User: The target is a cupin domain-containing protein, or possibly one domain of it: MSTYPSFQRINLKDLYQRITDDYQNFIVNEVDESCMHLAVMTGTYPWHRHPDADELFLVLEGELIIEFKEHEAVTLHPYEIFTIPAGIIHRTRTTQRSVNLCFEHTQATTEFV

The starting binder is this nanobody: QVQLVESGGGVVQPGRSLRLSCAASGSVSSIDIMGWYRQAPGKQRELVASIRIRSGRTNYADSVKGRFTISRDNSKNTMYLQMNSLKPEDTAVYYCYALALESIGPYIGAKYRYWGQGTQVTVSS

Predicted complex (target, then binder):
């Protein structure tokens, strides 16, 4: 049975370097009531919101463009972060492969617009 | 997608026990959290207990701590809620839920919450 380990070093590059899909997103680990997703993507992810959870992005490779309905778009480069408050409709877009982390509450859900 | 079927509800006297079961089917490998909500007439649905599948970490509402225990079968996609020392206040429809990270059609890598149909628990003489 898989677990989210404590007292164990996890190399994120080992996890994502083999991924060639246009999109992959999976939970890597948990801290208290929050979890960390690792995502590899190319292209545009649809407009959506997380009604009850903030969402923090951290870019590891490539660029991530975050677009909003009522706010200026934000472009994240490697080692840049941005927190999207709960309920804010957004989409993410890349032109080339992007590797990023996403932190959010374990109970977060996705609501497409 | 995930389908959830509850069982084990019924009518019991105060102080007695019940065990609820929730069987999951479909894309069960994508489930990250399972748990129970309940809803009494005229009240909002409230969390009772949850279990995070990979870490095993559990969470309980204050009103049920020490009386209810959530668990999973090692070899099955079945979750249980052992409800001891039942009180009239525990009377409600109990809903199994699951939170899963799935790709459905063009919507890749999204988190969905699934609900069972509900099972009635009534604590009264």
């Amino acid at each position: 049975m898989s677990t989210y380990p404590s007292f164990q070093r996890i190399n994120l590059k080992d996890l994502y370097q083999r991924i060639t899909d246009d999109y992959q997103n999976f939970i890597v680990n948990e801290v208290d009531e929050s979890c960390m997703h690792l995502a590899v993507m190319t292209g545009t992810y649809p407009w959506h919101r997380h009604p009850d959870a903030d969402e923090l992005f951290l870019v590891l490779e490539g660029e991530l463009i975050i677009e909003f309905k009522e706010h200026e778009a934000v472009t994240l480069h490697p080692y840049e972060i941005f927190t999207i408050p709960a309920g804010i409709i957004h989409r993410t877009r890349t032109t080339q492969r992007s590797v990023n982390l996403c932190f959010e509450h374990t109970q977060a859900t996705t609501e497409f617009v | 997608q995930v389908q959830l079927v509850e069982s084990g509800g019924g009518v019991v006297q105060p102080g007695r026990s019940l065990r609820l079961s929730c069987a999951a089917s479909g894309s069960v490998s994508s489930i990250d959290i399972m748990g129970w909500y309940r809803q009494a007439p005229g009240k909002q649905r409230e969390l009772v207990a949850s279990i995070r599948i990979r870490s095993g970490r559990t969470n309980y509402a204050d009103s049920v701590k020490g009386r209810f225990t959530i668990s999973r079968d090692n070899s099955k996609n079945t979750m249980y809620l052992q409800m001891n020392s039942l009180k009239p206040e525990d009377t409600a429809v109990y809903y199994c839920y699951a939170l899963a990270l799935e790709s459905i059609g063009p919507y890749i890598g999204a988190k969905y919450r699934y609900w069972g149909q509900g099972t009635q628990v009534t604590v009264s003489s």

Where do they meet?

Reply: All structures and changes in binding here come from computation, not experiment. With each chain numbered sequentially, the binder's CDR2 faces the target's N-terminus and an acidic patch of E30, D32 and E33. CDR3 runs along target residues Q107 to F112 and reaches target Y23, H37 and Y45. Each step modifies the incumbent, the best design so far.

User: What does R52Y+Y107N do to the binder?

Reply: Predicted affinity is far lower, and no reliable pose emerges. In the incumbent, binder R52 forms salt bridges with target E30 and E33, while binder Y107 rests on target P46 and F112. Losing the positive charge, the packing or both could be responsible.

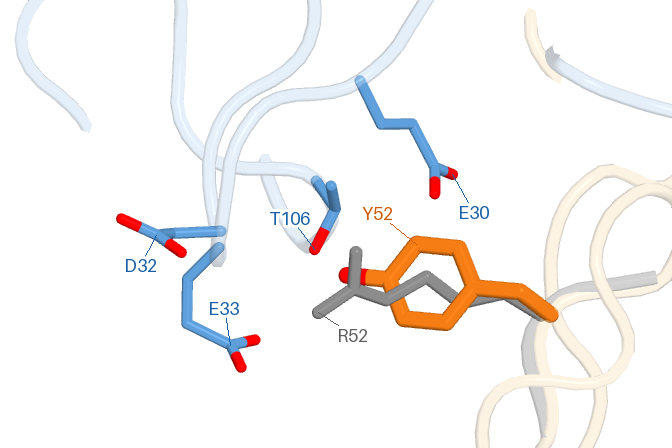
R52Y is overlaid on the earlier pose, with the old side chain gray, the new one orange and target E30, D32, E33 and T106 blue. Dashes in these pictures mark polar contacts in a single prediction; the discussion ignores those that don't recur across predictions.

User: And R54L+G109V?

Reply: It underperforms in silico. Binder R54 lies along target S2, T3 and Y4, whereas leucine reaches only M1 and S2, and binder D32 loses its hydrogen bond to target Y4. Valine adds packing against target Y23 and a backbone hydrogen bond to target Y45, so the cost may lie near the target's N-terminus.

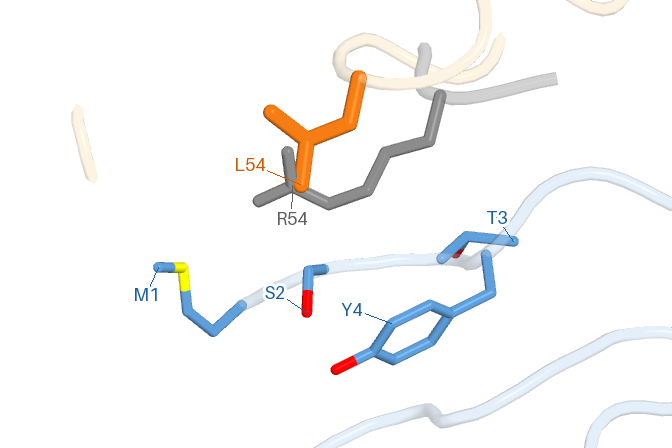
R54L is shown with target M1, S2, T3 and Y4.

User: How does I33V+R54S fare?

Reply: It is a much poorer predicted binder, with no dependable placement. Both substitutions shorten side chains, plausibly withdrawing the support that binder I33 gets from target T106 and Q107, and binder R54 from the target's N-terminus.

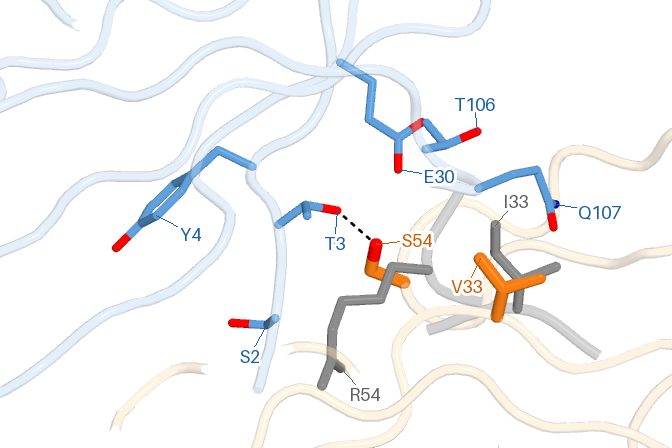
R54S and I33V appear with target S2, T3, Y4, E30, T106 and Q107.

User: What about S55D+Y107H+A110V?

Reply: This underperforms badly in silico, leaving the pose uncertain. Binder S55 hydrogen-bonds to target E30, which aspartate might repel. Binder Y107 and A110 both lean on target F112, so altered packing there could also contribute.

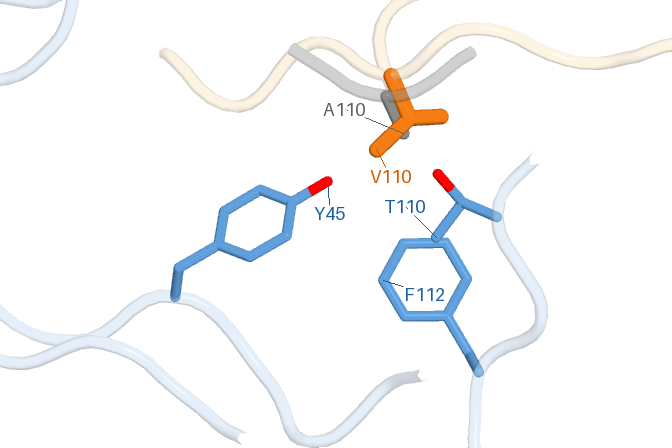
A110V is shown beside target Y45, T110 and F112.

User: What comes of Y97R+L101F?

Reply: Much lower predicted affinity. In the incumbent's CDR3, Y97 hydrogen-bonds to target Q107 and L101 touches target H37. The variant has no trustworthy pose, and this step cannot separate the added charge from the added ring.

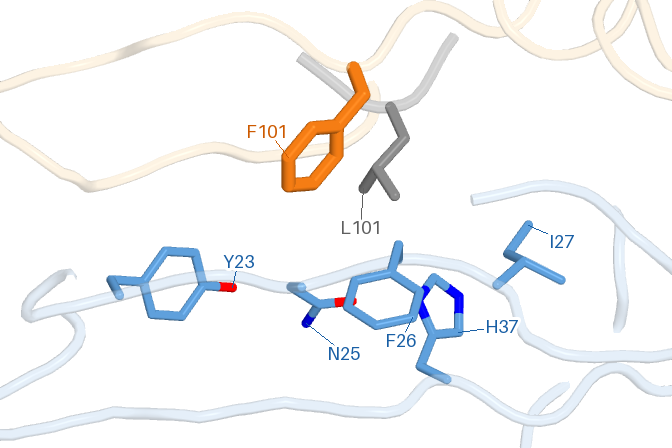
L101F appears among target Y23, N25, F26, I27 and H37.

User: And L101T+Y107T+A110L?

Reply: It is a far poorer predicted binder and cannot be placed reliably. The threonines offer less nonpolar surface where the binder meets target H37, P46 and F112. Leucine may also crowd the spot against target T110 and F112 that alanine occupies.

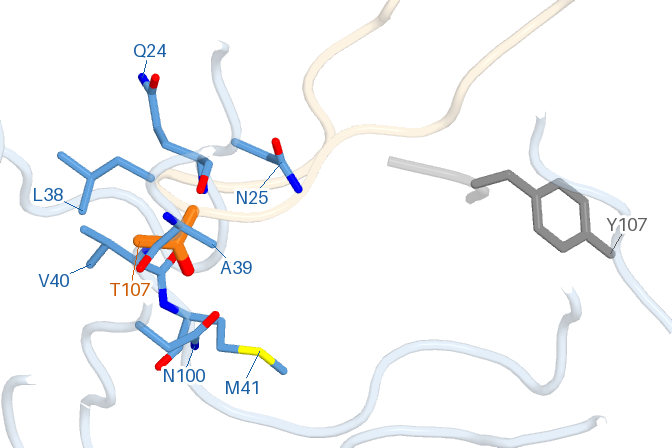
Y107T is overlaid on the earlier pose, with target Q24, N25, L38, A39, V40, M41 and N100.

User: How about R54Y+K111N?

Reply: Predicted affinity falls steeply, and the complex is unresolved. Binder K111 forms a salt bridge with target E104, hydrogen-bonds to target H37 and pairs its backbone with that of target T110. Short, neutral asparagine probably cannot replace the side-chain interactions, though R54Y may share the blame.

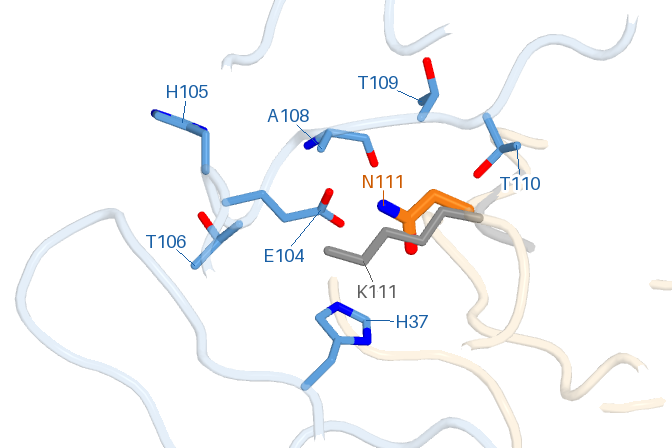
K111N is overlaid on the earlier pose, near target H37, E104, A108, T109 and T110.

User: What does R52A+L99R+I108V give?

Reply: A much poorer predicted binder, without a settled pose. Alanine cannot make binder R52's salt bridges to the target's acidic patch. Meanwhile, L99R brings a long, charged side chain toward target Q107, and I108V trims one that meets target Y23. Any of these could matter.

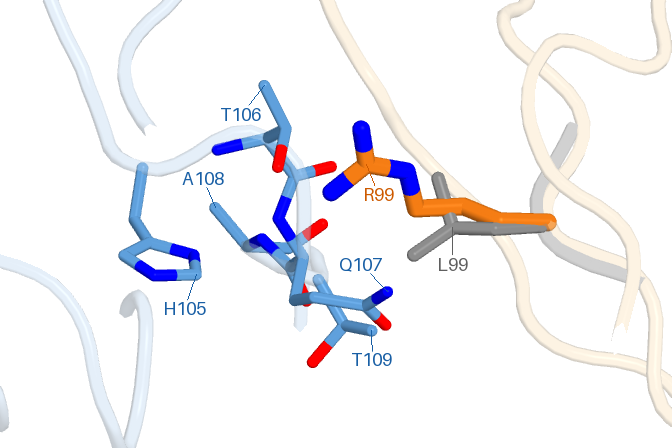
L99R is overlaid on the earlier pose, beside target H105 through T109.

User: And L99T+I108D?

Reply: Predicted affinity is lower. Threonine only grazes target Q107, where binder L99 packs. Binder D108 still meets target Y23 but loses the backbone hydrogen bond to target Y45. These positions seem to prefer nonpolar side chains, although their effects are not separated.

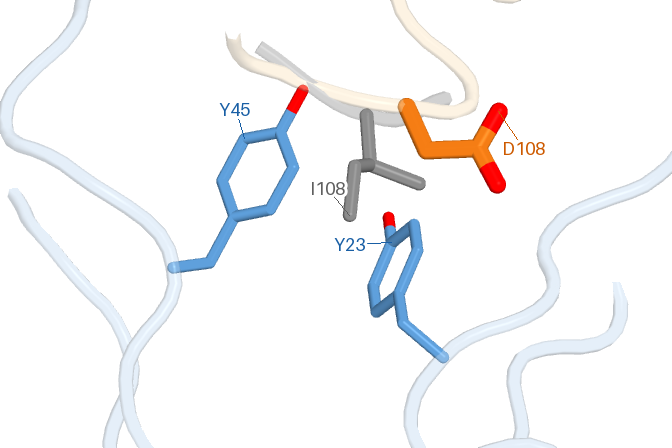
I108D is shown with target Y23 and Y45.

User: What happens with I33R+G109P+R113T?

Reply: It underperforms heavily in silico, with no credible pose. Binder R113 hydrogen-bonds to the side chain and backbone of target Q107, probably beyond threonine's reach. Arginine replacing binder I33 may crowd the same area, and proline restricts a CDR3 backbone that glycine leaves flexible.

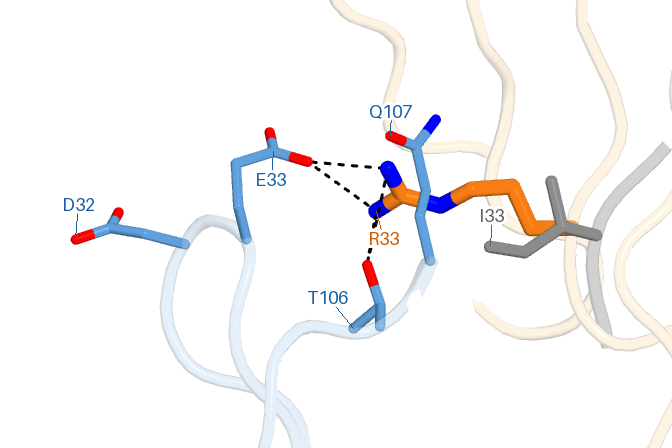
I33R appears with target D32, E33, T106 and Q107.

User: How does I33N+I108P do?

Reply: It is a better predicted binder and replaces the starting design as incumbent. Binder N33 exchanges isoleucine's packing for a hydrogen bond to target Q107, a natural partner for an amide. Binder P108 keeps the contact with target Y23 and the backbone bond to Y45, and adds target Q24.

Proline may favor a useful loop shape, since binder S103 now pairs with the backbone of target N25 and binder L101 reaches target I27. Binder K111 does lose its salt bridge to target E104.

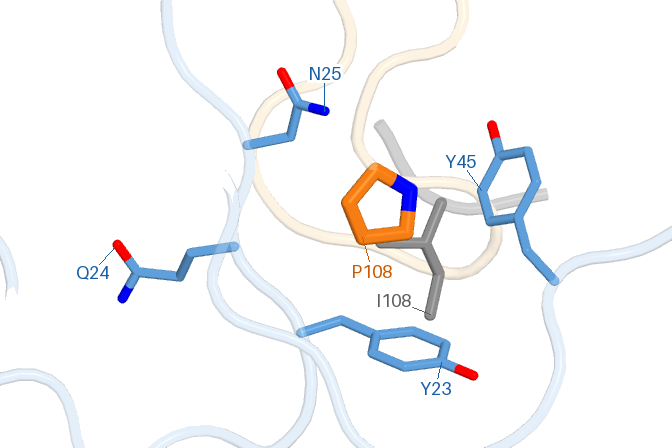
I108P is shown with target Y23, Q24, N25 and Y45.

User: What about D32I+L99I+L101F?

Reply: This outperforms the incumbent in silico, and all three substitutions carry forward. Binder F101 keeps leucine's contacts with target I27 and H37 and spreads onto N25 and F26. Binder I32 only brushes target I27 but removes a negative charge near target E30. Binder I99 still meets target Q107, and binder K111 regains its salt bridge.

Broader packing and less repulsion could both help. L101F is tolerated here, which casts suspicion on Y97R in the earlier pairing.

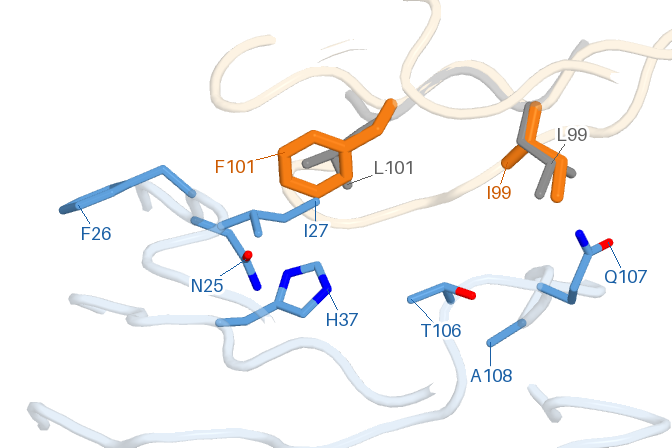
L101F and L99I appear with target N25, F26, I27, H37, T106, Q107 and A108.

User: And F101Y+P108I+R113K?

Reply: Predicted affinity is far lower. Binder Y101 hydrogen-bonds to target Y23 but leaves target F26, I27 and H37. Binder I108 sits on target Y45 and P46 instead of Y23, and binder S103 loses its pairing with target N25. Lysine keeps binder R113's charge but not its hydrogen bonds to target Q107, suggesting that charge alone is insufficient there.

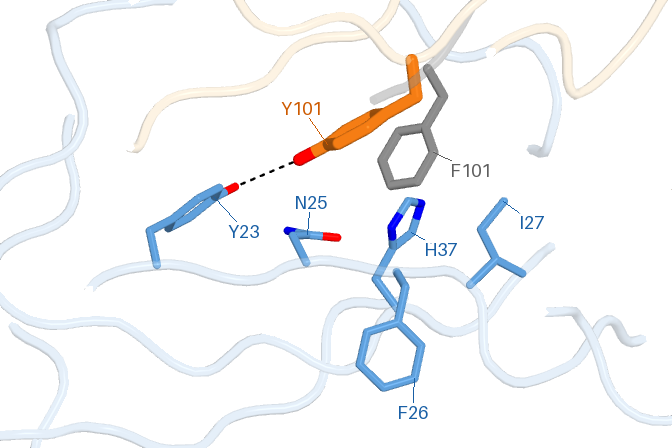
F101Y is shown among target Y23, N25, F26, I27 and H37.

User: What does Y107R+G109I do?

Reply: Predicted affinity is higher, making this the incumbent. Where glycine makes little contact, binder I109 packs against target Y23 and forms a backbone hydrogen bond to target Y45. Binder R107 keeps target F112 but releases P46, while binder P108 settles onto target Y45, P46 and F112. In exchange, binder F101 loses target F26 and I27, and binder S103 its backbone pairing with target N25.

The gain may come from fuller packing on these aromatic rings. G109V makes similar contacts, so R54L looks the likelier liability in that earlier step.

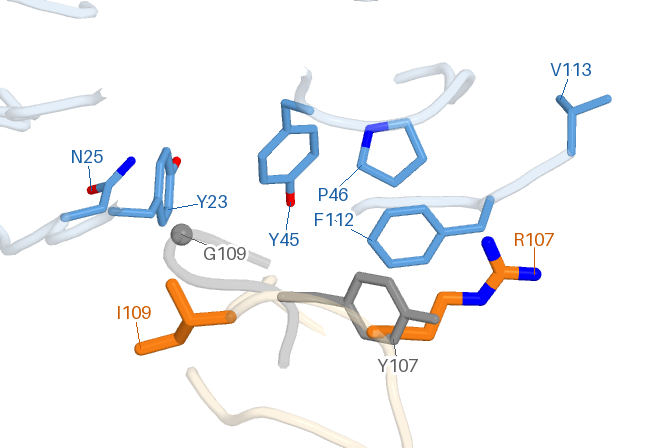
Y107R and G109I appear with target Y23, N25, Y45, P46, F112 and V113.

User: How about I99Y+K111Y?

Reply: It underperforms severely in silico, and its placement is uncertain. Tyrosine cannot reproduce binder K111's salt bridge to target E104, and a ring may be too bulky where binder I99 fits against target Q107 and T109.

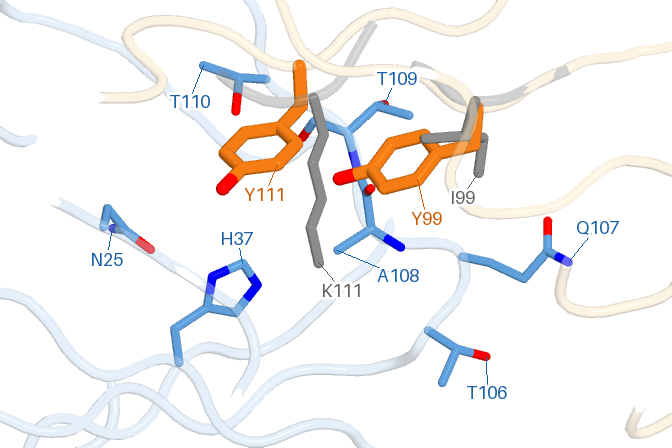
K111Y and I99Y are overlaid on the earlier pose, with target N25, H37 and T106 through T110.

User: And S50T+R57K+I99P?

Reply: That is a much poorer predicted binder, lacking a reliable pose. Binder S50 and R57 only skim target Q107 and D32, respectively, and change conservatively. I99P is the likelier culprit, since proline could distort the base of CDR3 and disturb its packing on target Q107 and T109.

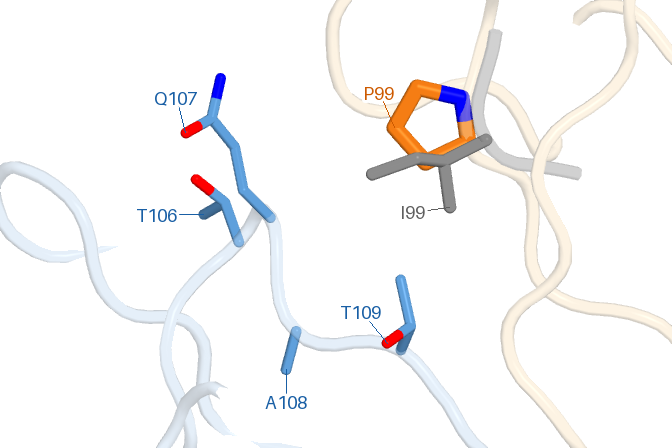
I99P is shown beside target T106, Q107, A108 and T109.

User: What comes of S55A+F101N+A110M?

Reply: Predicted affinity drops sharply, with no convincing arrangement of the complex. Alanine lacks the hydroxyl that binder S55 offers target E30, asparagine removes the ring against target N25 and H37, and methionine may overfill the space by target T110 and F112.

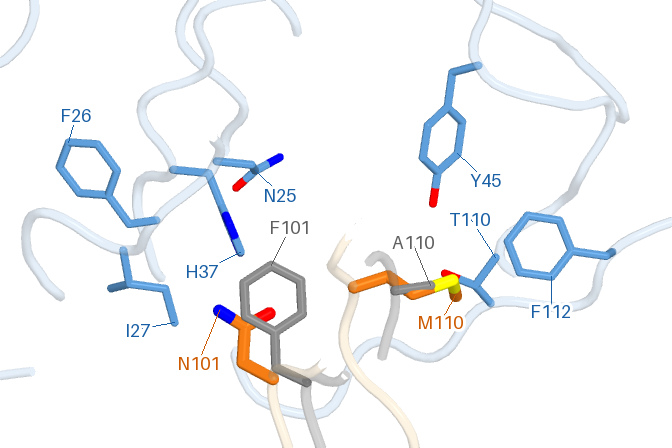
A110M and F101N appear with target N25, F26, I27, H37, Y45, T110 and F112.

User: Which design is best overall?

Reply: The incumbent carrying D32I+I33N+L99I+L101F+Y107R+I108P+G109I is a far better predicted binder than the start, with a confidently modelled interface.

Its sequence is: QVQLVESGGGVVQPGRSLRLSCAASGSVSSIINMGWYRQAPGKQRELVASIRIRSGRTNYADSVKGRFTISRDNSKNTMYLQMNSLKPEDTAVYYCYAIAFESIGPRPIAKYRYWGQGTQVTVSS

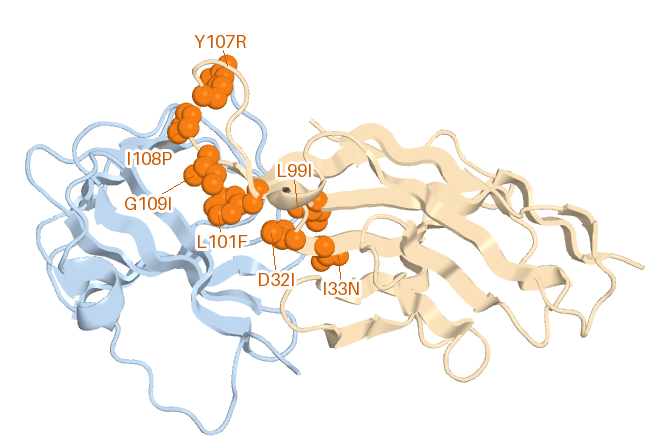
The final complex shows the target in pale blue and the binder in pale orange, with side chains that differ from the start as orange spheres.

User: What does this target want from a binder?

Reply: The predictions favor positive charges and hydrogen-bond donors facing its acidic residues: binder R52 against target E30 and E33, supported by binder S55 and N59, and binder K111 against target E104 and H37. They also favor keeping binder R54 along target T3 and Y4, and binder Y97 and R113 hydrogen-bonded to target Q107.

Elsewhere in CDR3, they favor nonpolar side chains of suitable size: I99 against target Q107 and T109, F101 against target N25 and H37, P108 and I109 among target Y23, Y45, P46 and F112, and a small A110 beside target T110. Binder position 107 need not be aromatic, as arginine also packs on target F112.

Predicted affinity is lower in designs that replace R52, R54, K111 or R113, put aspartate at binder position 55 or 108, enlarge A110, or place proline or a much larger side chain at 99. Because every step combines substitutions, these preferences for individual positions remain inferences.